The nanobody covered a patch around the Cys-Gly-Gly-Cys motif of a thioredoxin family protein from the Terrabacteria group. This surface comprised a loop bearing isoleucine and tryptophan, the start of a helix, an aspartate-rich stretch and a neighbouring loop with accessible backbone.

The target sequence, possibly one domain of the protein, was: MKIVKISAIWCGGCLVMNKVWENIKRNYPSIEIISLDFDMDSEEVEKYNVGEILPVTIFYKNDNEVKRINGEVKEQVLIDVIEELK

The starting nanobody was: QVQLQESGGGLVQPGGSLRLSCSASGSILILVLAGWYRQALGKQRELVANINLFGITKYIDSVKGRFTISRDNAKNMVYLQMNSLKPEDTAVYFCNARSGERFSNHRPPRYWGQGTQVTVSS

Structure prediction before any mutation:
Amino acid sequence: MKIVKISAIWCGGCLVMNKVWENIKRNYPSIEIISLDFDMDSEEVEKYNVGEILPVTIFYKNDNEVKRINGEVKEQVLIDVIEELK
Amino acid sequence: QVQLQESGGGLVQPGGSLRLSCSASGSILILVLAGWYRQALGKQRELVANINLFGITKYIDSVKGRFTISRDNAKNMVYLQMNSLKPEDTAVYFCNARSGERFSNHRPPRYWGQGTQVTVSS
Repeated sequence: MKIVKISAIWCGGCLVMNKVWENIKRNYPSIEIISLDFDMDSEEVEKYNVGEILPVTIFYKNDNEVKRINGEVKEQVLIDVIEELK
Repeated sequence: QVQLQESGGGLVQPGGSLRLSCSASGSILILVLAGWYRQALGKQRELVANINLFGITKYIDSVKGRFTISRDNAKNMVYLQMNSLKPEDTAVYFCNARSGERFSNHRPPRYWGQGTQVTVSS
């Protein structure tokens, strides 16, 4: 399983979720998590067709996108998706 | 709308320093992101550094340790201190800002200055 997360330093929900991602990384150390900055990594971010709302969290299984979450969510939402896709 | 005006560009020798300034004015003055882009002759415009409302910064690798972005929210000013300048830093430097609601998750509109030339030449 691979997760791509797209965030920005202007994005309030992205800043709030920093602690959530620290906990996810600690509890799921085998998951590859790729973090992209919307402004600094703009060329790479363009490939994911993000809309107007950040953060964006994209779940991959076997190199296929299987789930996408737009906007700030509670930690349990991410945990539920991870456990479903395991 | 937000208007951005740069100053402080010029010609310097390799190893020299310049300080760029950007003044923001207009009817919407909550700058949730401010930053500097540069465009060298024949190249695409690239982000150099940005800074958010709380002072969190990001830099491209080629300028880390040499460039420092800062802001003065009371004066609506954004600065780029450029030290140890190299010929590769030669470009037009553009002030850039995103203005919008504090703590918004929505992509805020972006504004550009007219640019200021920085030339690093022996």

Structures and effects on binding were all computed, and none was measured. Each trial modified the best design so far, called the parent, and was compared with it. Numbering was sequential along each chain and followed no antibody scheme. Replacements were always in the binder.

## Trial 1

Ile51Val and Ile56Thr in CDR2 were combined with Asn105Tyr in CDR3. Both isoleucines had grazed target Ile9, and Ile56 also Leu15, while Asn105 had hydrogen-bonded to the backbone of target Gly13 and Leu54. In the prediction, the set seemed to hurt binding. Tyr105 kept the Leu54 bond and reached target Glu72, but only rested against Gly13, and Thr56 no longer reached Leu15. Either loss may have contributed.

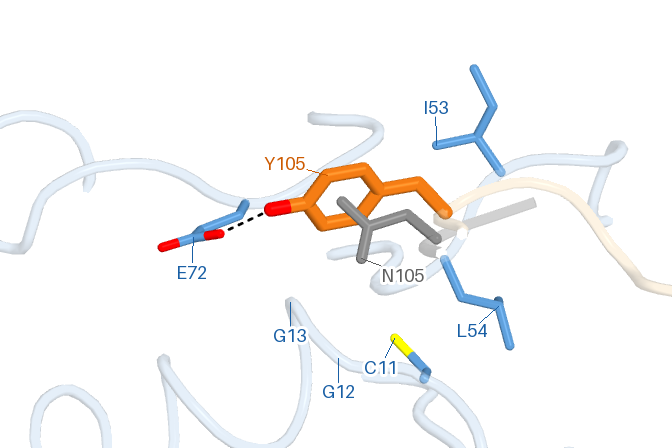
Asn105Tyr is shown near target Gly13, Leu54 and Glu72, with the old side chain gray, the new one orange and target residues blue. Each close-up shows one of several predicted models, with close polar atoms joined by dashes; the text counts only contacts that most of the models share.

## Trial 2

Phe54His replaced a CDR2 ring that had lain against target Leu15. Engagement with the target was predicted to be impaired. No reliable pose emerged, but a more polar ring would plausibly suit the leucine less well.

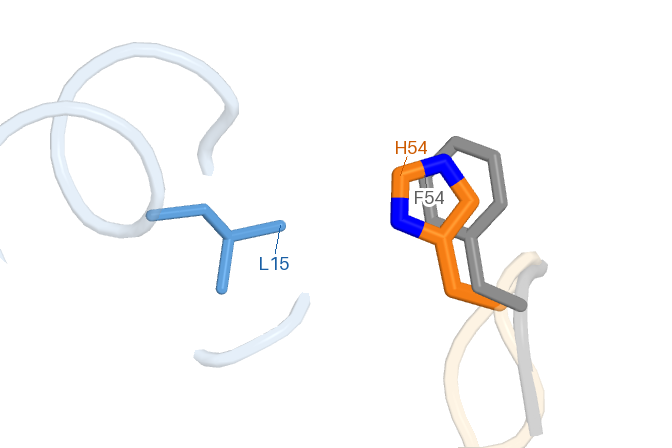
Phe54His is shown beside target Leu15, with the variant laid onto the parent's pose.

## Trial 3

Ser104Leu altered a CDR3 residue whose backbone had bonded to that of target Gly12. Predicted affinity declined from the parent's. The variant could not be placed with confidence, leaving the cause unresolved.

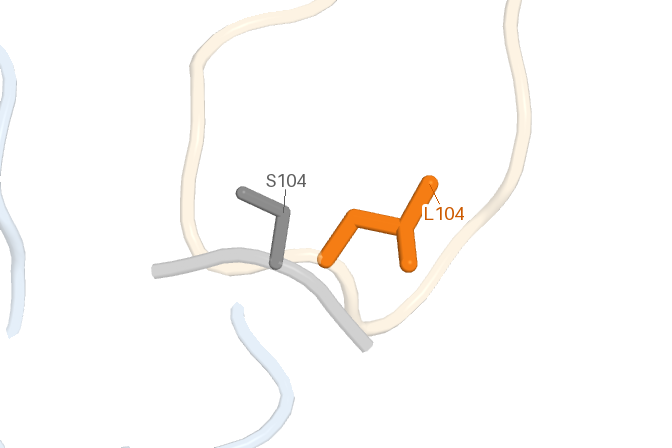
Ser104Leu is shown with no target residue close enough to be drawn.

## Trial 4

Phe54Leu, Arg102Leu and His106Arg were introduced together. Phe54 had contacted target Leu15 and His106 target Ile53, whereas Arg102 had no stable partner. The modelled interface remained about as strong, and the parent was kept. Leu54 of the binder lay against target Ile9, Leu102 against Trp10 and Arg106 against Ile53, while binder Leu33 left Ile9 and Trp10 for Asp39. Gains and losses in nonpolar contact may have cancelled.

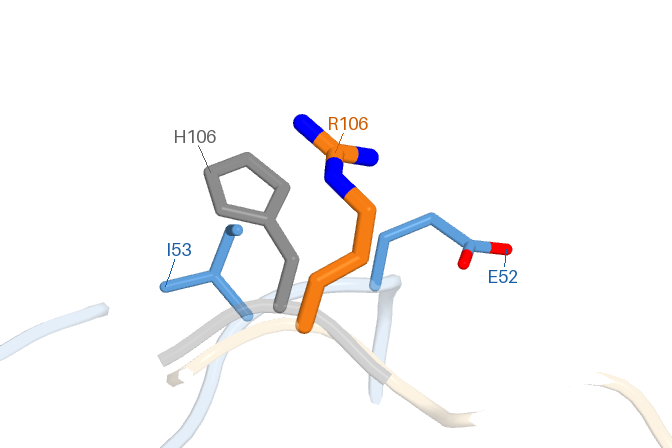
His106Arg is shown with target Glu52 and Ile53.

## Trial 5

Leu33Tyr enlarged a CDR1 side chain that had rested on target Ile9 and Trp10. The replacement appeared to help predicted binding, and the variant became the parent. Tyr33 retained both contacts and extended to target Asp39, and binder Asn50 now met Ile9. A broad ring with a polar tip probably suited this boundary between hydrophobic and acidic surface.

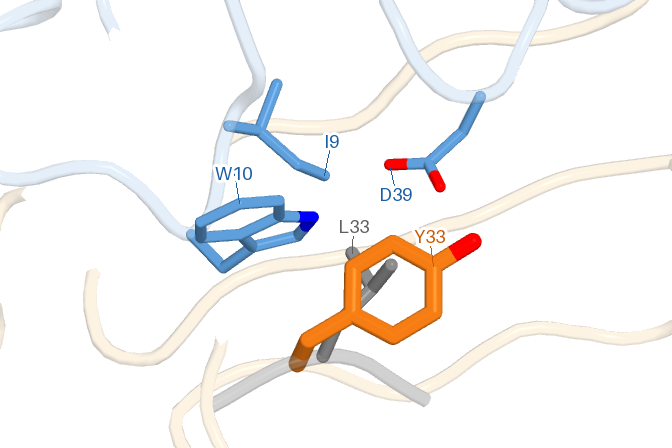
Leu33Tyr is shown with target Ile9, Trp10 and Asp39.

## Trial 6

Val32Ala, Ile56Val and Pro108Asn spanned the three CDRs. Val32 had brushed target Trp10, Ile56 had brushed Ile9 and Leu15, and Pro108 had lain against Trp10. With these replacements, engagement was expected to suffer. Ala32 and Asn108 made no lasting contact, and Val56 only skimmed Ile9. Reduced cover of the hydrophobic patch was a likely cause, though no single replacement could be blamed.

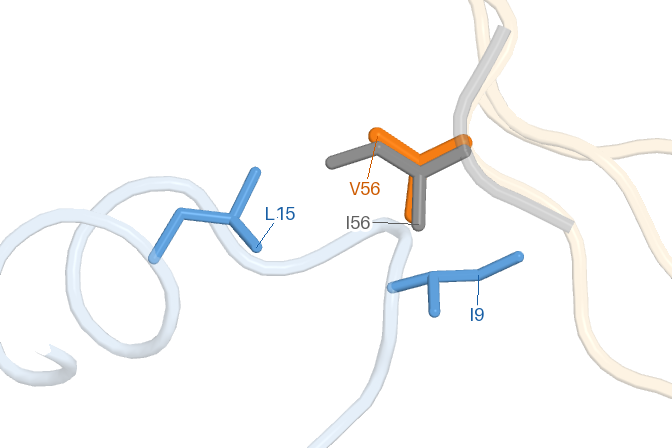
Ile56Val is shown with target Ile9 and Leu15.

## Trial 7

Leu53Ile accompanied Ser104Glu and Asn105Gly. Binder Leu53 had no regular partner, Ser104 had lightly touched target Trp10, Cys11 and Gly12, and Asn105 had bonded to the backbone of target Gly13 and Leu54. Computed affinity fell below the parent's. The pose shifted, with binder Ile53 meeting target Ile9 and the Glu104 backbone bonding to Trp10. Gly105 lost the asparagine's hydrogen bonds, and Tyr33 left Ile9 and Trp10, which together may have outweighed the gains.

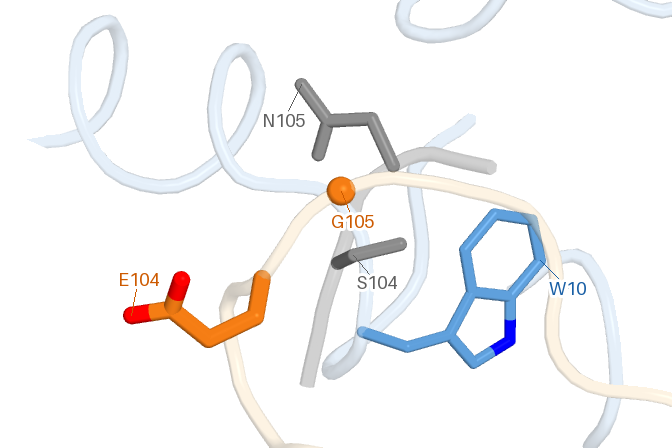
Asn105Gly and Ser104Glu are shown near target Trp10, with the old binder laid onto the new pose.

## Trial 8

His106Arg was tested alone, at the CDR3 position lying against target Ile53. The model indicated a weaker interface. Arg106 kept that contact, but its neighbour Arg107 lost a salt bridge to target Glu52. In this parent, the longer cationic side chain may have disturbed the pairing.

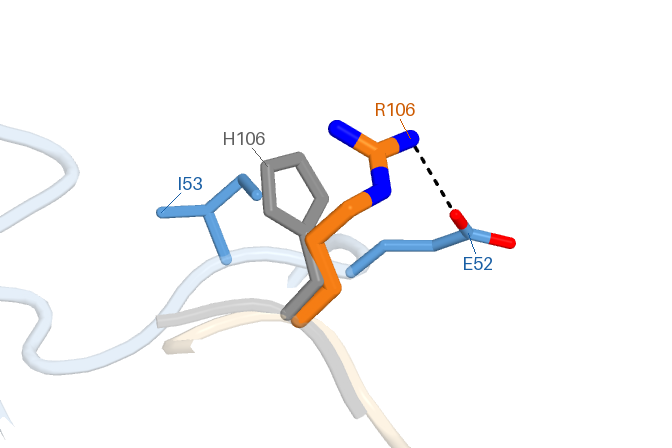
His106Arg is shown beside target Glu52 and Ile53.

## Trial 9

Phe103Gly removed a CDR3 ring that had covered target Trp10, Gly12 and Leu15. The change seemed to hurt modelled binding. Gly103 formed backbone hydrogen bonds with Trp10 and Gly12, but the pose moved, and Tyr33 left target Ile9 and Trp10 for Met40. With the rest of this parent unchanged, the new bonds apparently did not make up for the lost packing.

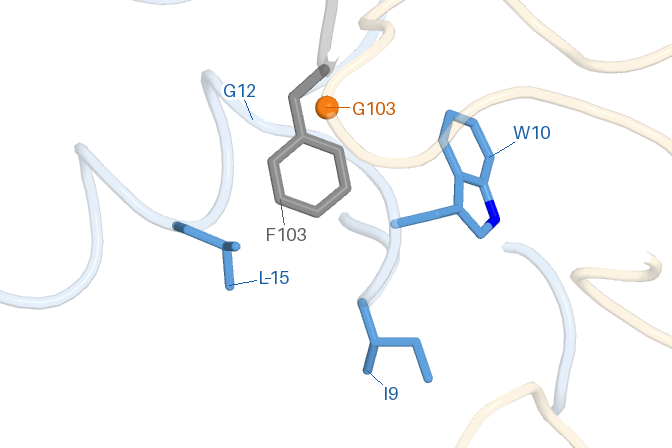
Phe103Gly is shown with target Ile9, Trp10, Gly12 and Leu15.

## Trial 10

Asn52Ser and Leu53Ile in CDR2 were combined with Phe103Gly. Asn52 had touched target Ile9 and bonded to its backbone, Leu53 had no stable contact, and Phe103 had covered target Trp10, Gly12 and Leu15. Engagement was predicted to be enhanced, and all three replacements were carried forward.

Ser52 preserved the asparagine's interactions, binder Ile53 had no stable contact either, and Gly103 bonded to the Gly12 backbone. Binder Phe54 spread onto Trp10 and Gly12, and Ile56 settled against Ile9. Since Phe103Gly alone had been unfavourable, the CDR2 changes may have let Phe54 take over the vacated surface, although their separate roles were not resolved.

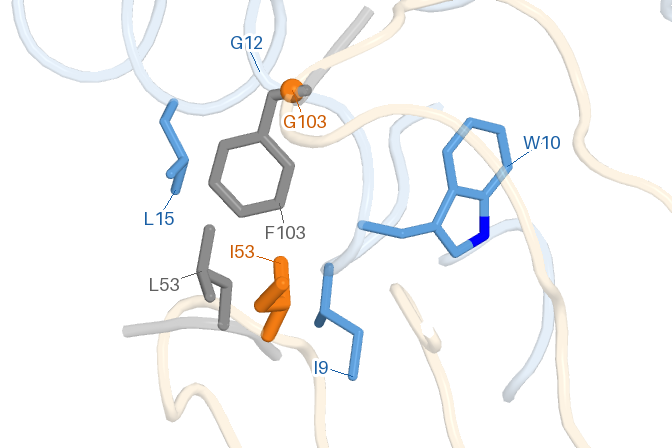
Phe103Gly and Leu53Ile are shown with target Ile9, Trp10, Gly12 and Leu15.

## Trial 11

Tyr33Ile, Asn50Pro and Arg110Ile were applied together. Tyr33 had contacted target Ile9, Trp10 and Asp39, Asn50 had contacted Ile9, and Arg110 had no persistent partner. Predicted affinity dropped far below the parent's. Pro50 added a contact with target Met40, but Ile33 fell short of Asp39, binder Arg98 left Trp10, and Arg107 lost its salt bridge to Glu52. These losses, and possibly backbone strain from proline, could have accounted for the drop.

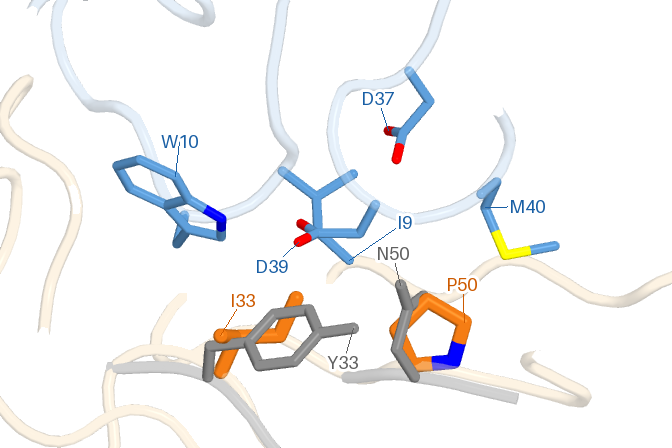
Tyr33Ile and Asn50Pro are shown with target Ile9, Trp10, Asp37, Asp39 and Met40.

## Trial 12

Ile56Leu was paired with Gly103Lys. Ile56 had spanned target Ile9 and Leu15, and Gly103 had bonded to the Gly12 backbone. According to the model, the pair weakened the interface. Leu56 reached only Ile9, and Lys103 had no stable contact. Altered branching at position 56 or restored bulk at 103 may have spoiled the fit.

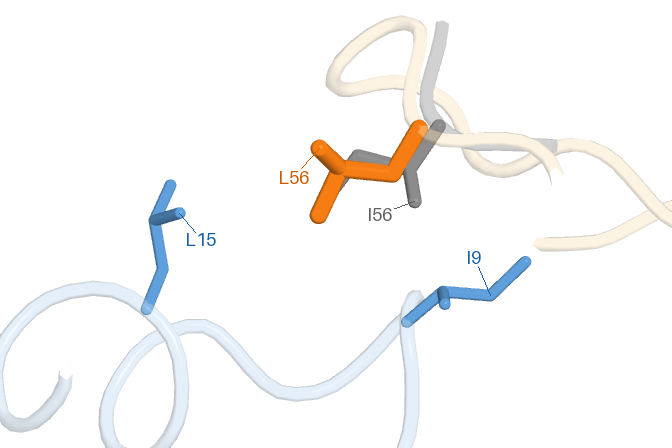
Ile56Leu is shown with target Ile9 and Leu15.

## Trial 13

Tyr33Arg and Ile56Tyr changed two residues that had lain on target Ile9, with Tyr33 also reaching Trp10 and Asp39, and Ile56 reaching Leu15. The pair seemed to hurt predicted binding severely. No dependable pose was obtained, so added charge and bulk against the hydrophobic patch remained only a possible explanation.

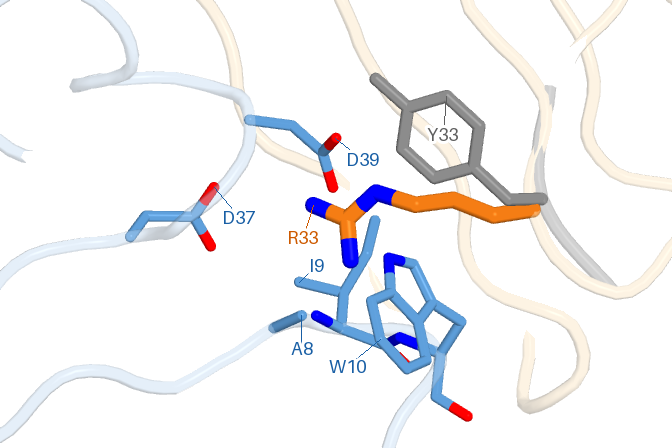
Tyr33Arg is shown with target Ile9, Trp10, Asp37 and Asp39, with the variant laid onto the parent's pose.

## Trial 14

Tyr33Asp, Arg98Asn and Pro108Val replaced three residues that had bordered target Trp10. Tyr33 had also touched Ile9 and Asp39, and Arg98 had formed a salt bridge with Asp39. Engagement was expected to be greatly impaired. The complex could not be modelled confidently, but adding an acid near Asp39 while removing its cationic partner was plausibly unfavourable.

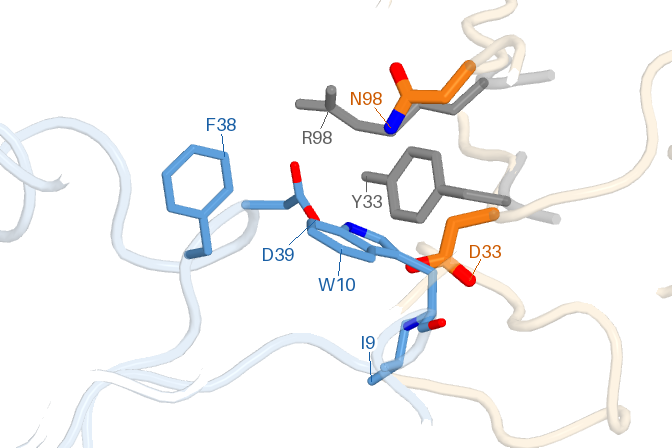
Tyr33Asp and Arg98Asn are shown with target Ile9, Trp10, Phe38 and Asp39, with the variant laid onto the parent's pose.

## Trial 15

Arg107His altered a CDR3 residue that had lain against target Phe38 and Glu52, bonded to the backbone of Gly51 and Glu52, and formed a salt bridge with Glu52. Computed affinity declined relative to the parent. His107 retained the packing and hydrogen bonds and added a Trp10 contact, but lacked the salt bridge. That pointed to the value of a long, positively charged side chain here.

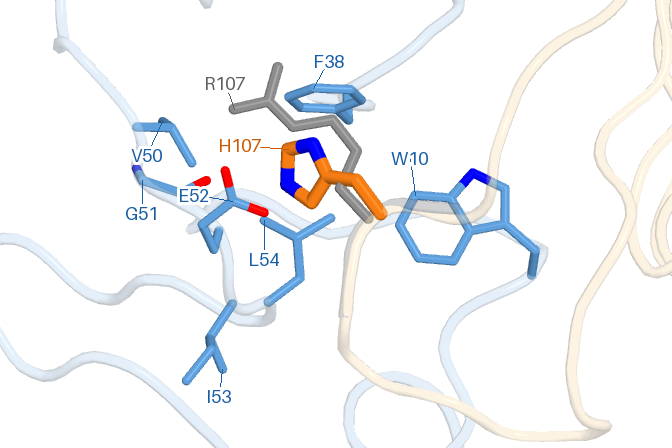
Arg107His is shown with target Trp10, Phe38, Gly51 and Glu52.

## Trial 16

Arg98Gly was combined with His106Arg. Arg98 had rested on target Trp10 and paired with Asp39, and His106 had contacted target Ile53. The modelled interface was strengthened, and this variant became the parent.

Gly98 made no stable contact, but binder Arg110 took over the Asp39 salt bridge. Arg106 stayed on Ile53, Ser52 gained target Trp10 as Val32 left it, and binder Lys58 regained target Met40. Removing Arg98 may have made room for Arg110. However, Arg98Gly was never tested alone, and His106Arg had been unfavourable alone in an earlier parent, so the gain could be assigned only to the pair.

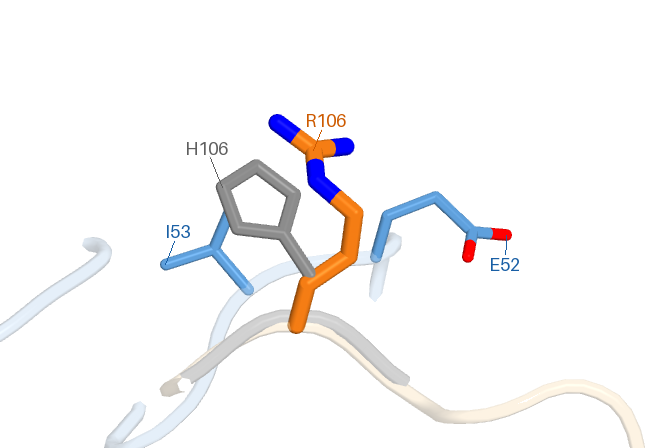
His106Arg is shown next to target Glu52 and Ile53.

## Trial 17

Ser52Asp was paired with Arg110Lys. Ser52 had bonded to the backbone of target Ile9 and touched Ile9 and Trp10, while Arg110 had paired with Asp39. In the computation, the pair appeared to hurt binding badly. No trustworthy pose resulted. Aspartate would be costly to bury against nonpolar residues and could not donate a side-chain hydrogen bond as serine can, although the shorter lysine may also have contributed.

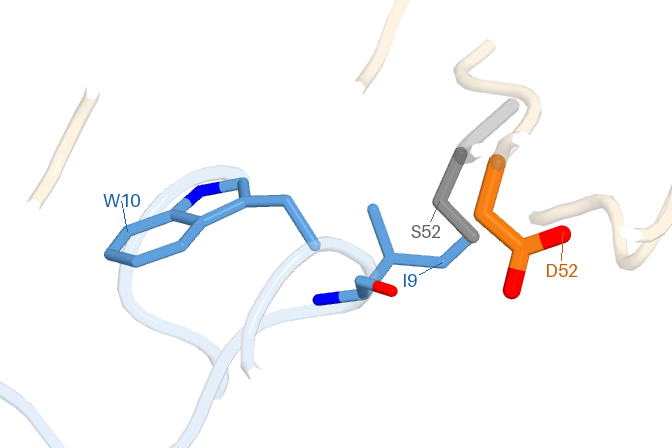
Ser52Asp is shown with target Ile9 and Trp10.

## Trial 18

Pro108Ile replaced a CDR3 residue that had leaned on target Trp10. Engagement was predicted to be roughly preserved, and the parent was retained. Ile108 made no consistent contact, which suggested that the proline's packing contributed little in this design.

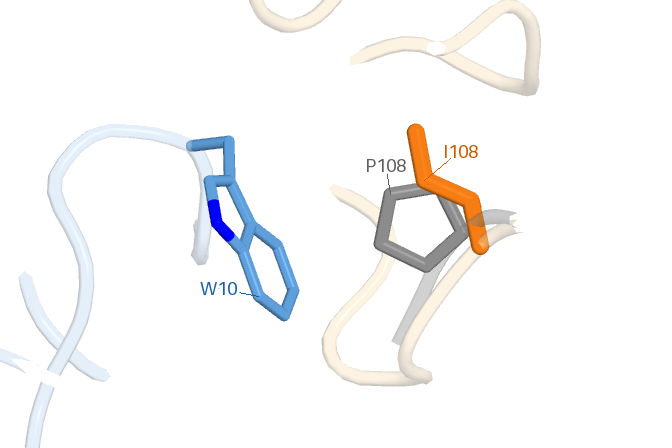
Pro108Ile is shown with target Trp10.

## Trial 19

Tyr33Asp was tested alone, removing the ring that had spanned target Ile9, Trp10 and Asp39. Predicted affinity was lower than the parent's. Asp33 kept only the Trp10 packing and placed a negative charge close to Asp39. Binder Arg107 gained a salt bridge to Asp39 but lost the one to Glu52, along with its Gly51 hydrogen bond. Charge repulsion and lost cover of Ile9 were the likely causes.

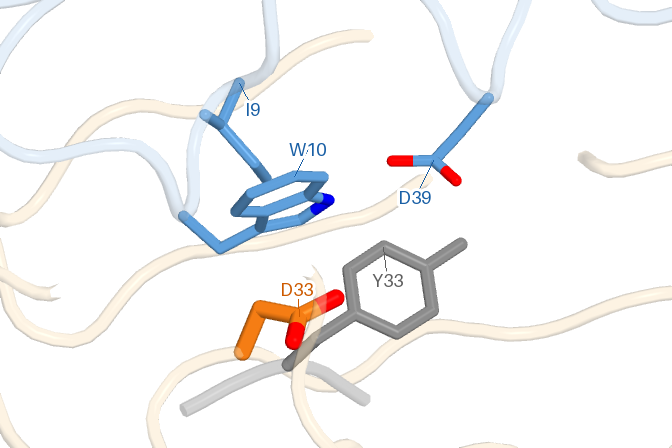
Tyr33Asp is shown with target Ile9, Trp10 and Asp39.

## Final design

The best design came from trial 16 and carried Leu33Tyr, Asn52Ser, Leu53Ile, Arg98Gly, Phe103Gly and His106Arg. It was predicted to bind far better than the starting nanobody, with a confidently modelled interface.

Its sequence was: QVQLQESGGGLVQPGGSLRLSCSASGSILILVYAGWYRQALGKQRELVANISIFGITKYIDSVKGRFTISRDNAKNMVYLQMNSLKPEDTAVYFCNAGSGERGSNRRPPRYWGQGTQVTVSS

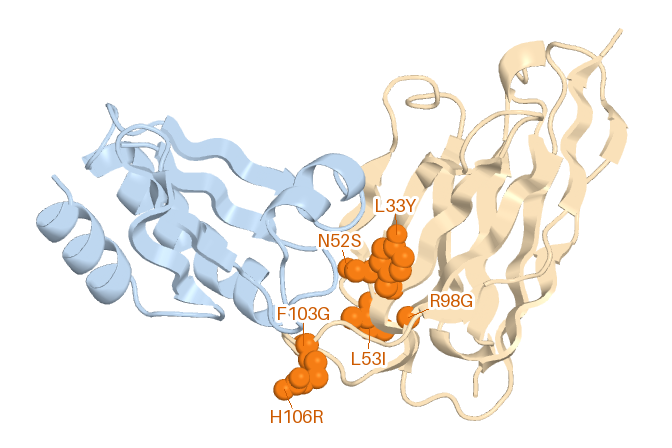
The whole final complex is shown with the target pale blue, the binder pale orange and side chains that differ from the start as orange spheres.

## What the predictions favoured

The predictions favoured close, uncharged cover of target Ile9, Trp10 and Leu15. The binder supplied an aromatic ring at Tyr33, hydrophobic side chains at Phe54 and Ile56, and a small polar Ser52 bonded to the Ile9 backbone. Tyr33 had the most direct support, having improved the design on its own.

Around this patch, the models favoured long cationic side chains facing the target's acids, with binder Lys58 at Asp37, Arg110 at Asp39 and Arg107 at Glu52. Every variant seen to lose the Glu52 salt bridge fared worse. Binder Asn105 and Arg107 also secured CDR3 to the target backbone, while Arg106 lay on target Ile53 and framework Leu47 on Asp39 and Met40.

Gly103, and Gly98 with Arg106, were favoured only in combinations where other residues took over the lost contacts, and position 108 tolerated isoleucine. The predictions argued against aspartate at binder position 33 and histidine at 54 or 107, and against leucine at 104. On the weaker evidence of combined replacements, they also disfavoured aspartate at 52 and any of the tested substitutes for Ile56 or Asn105.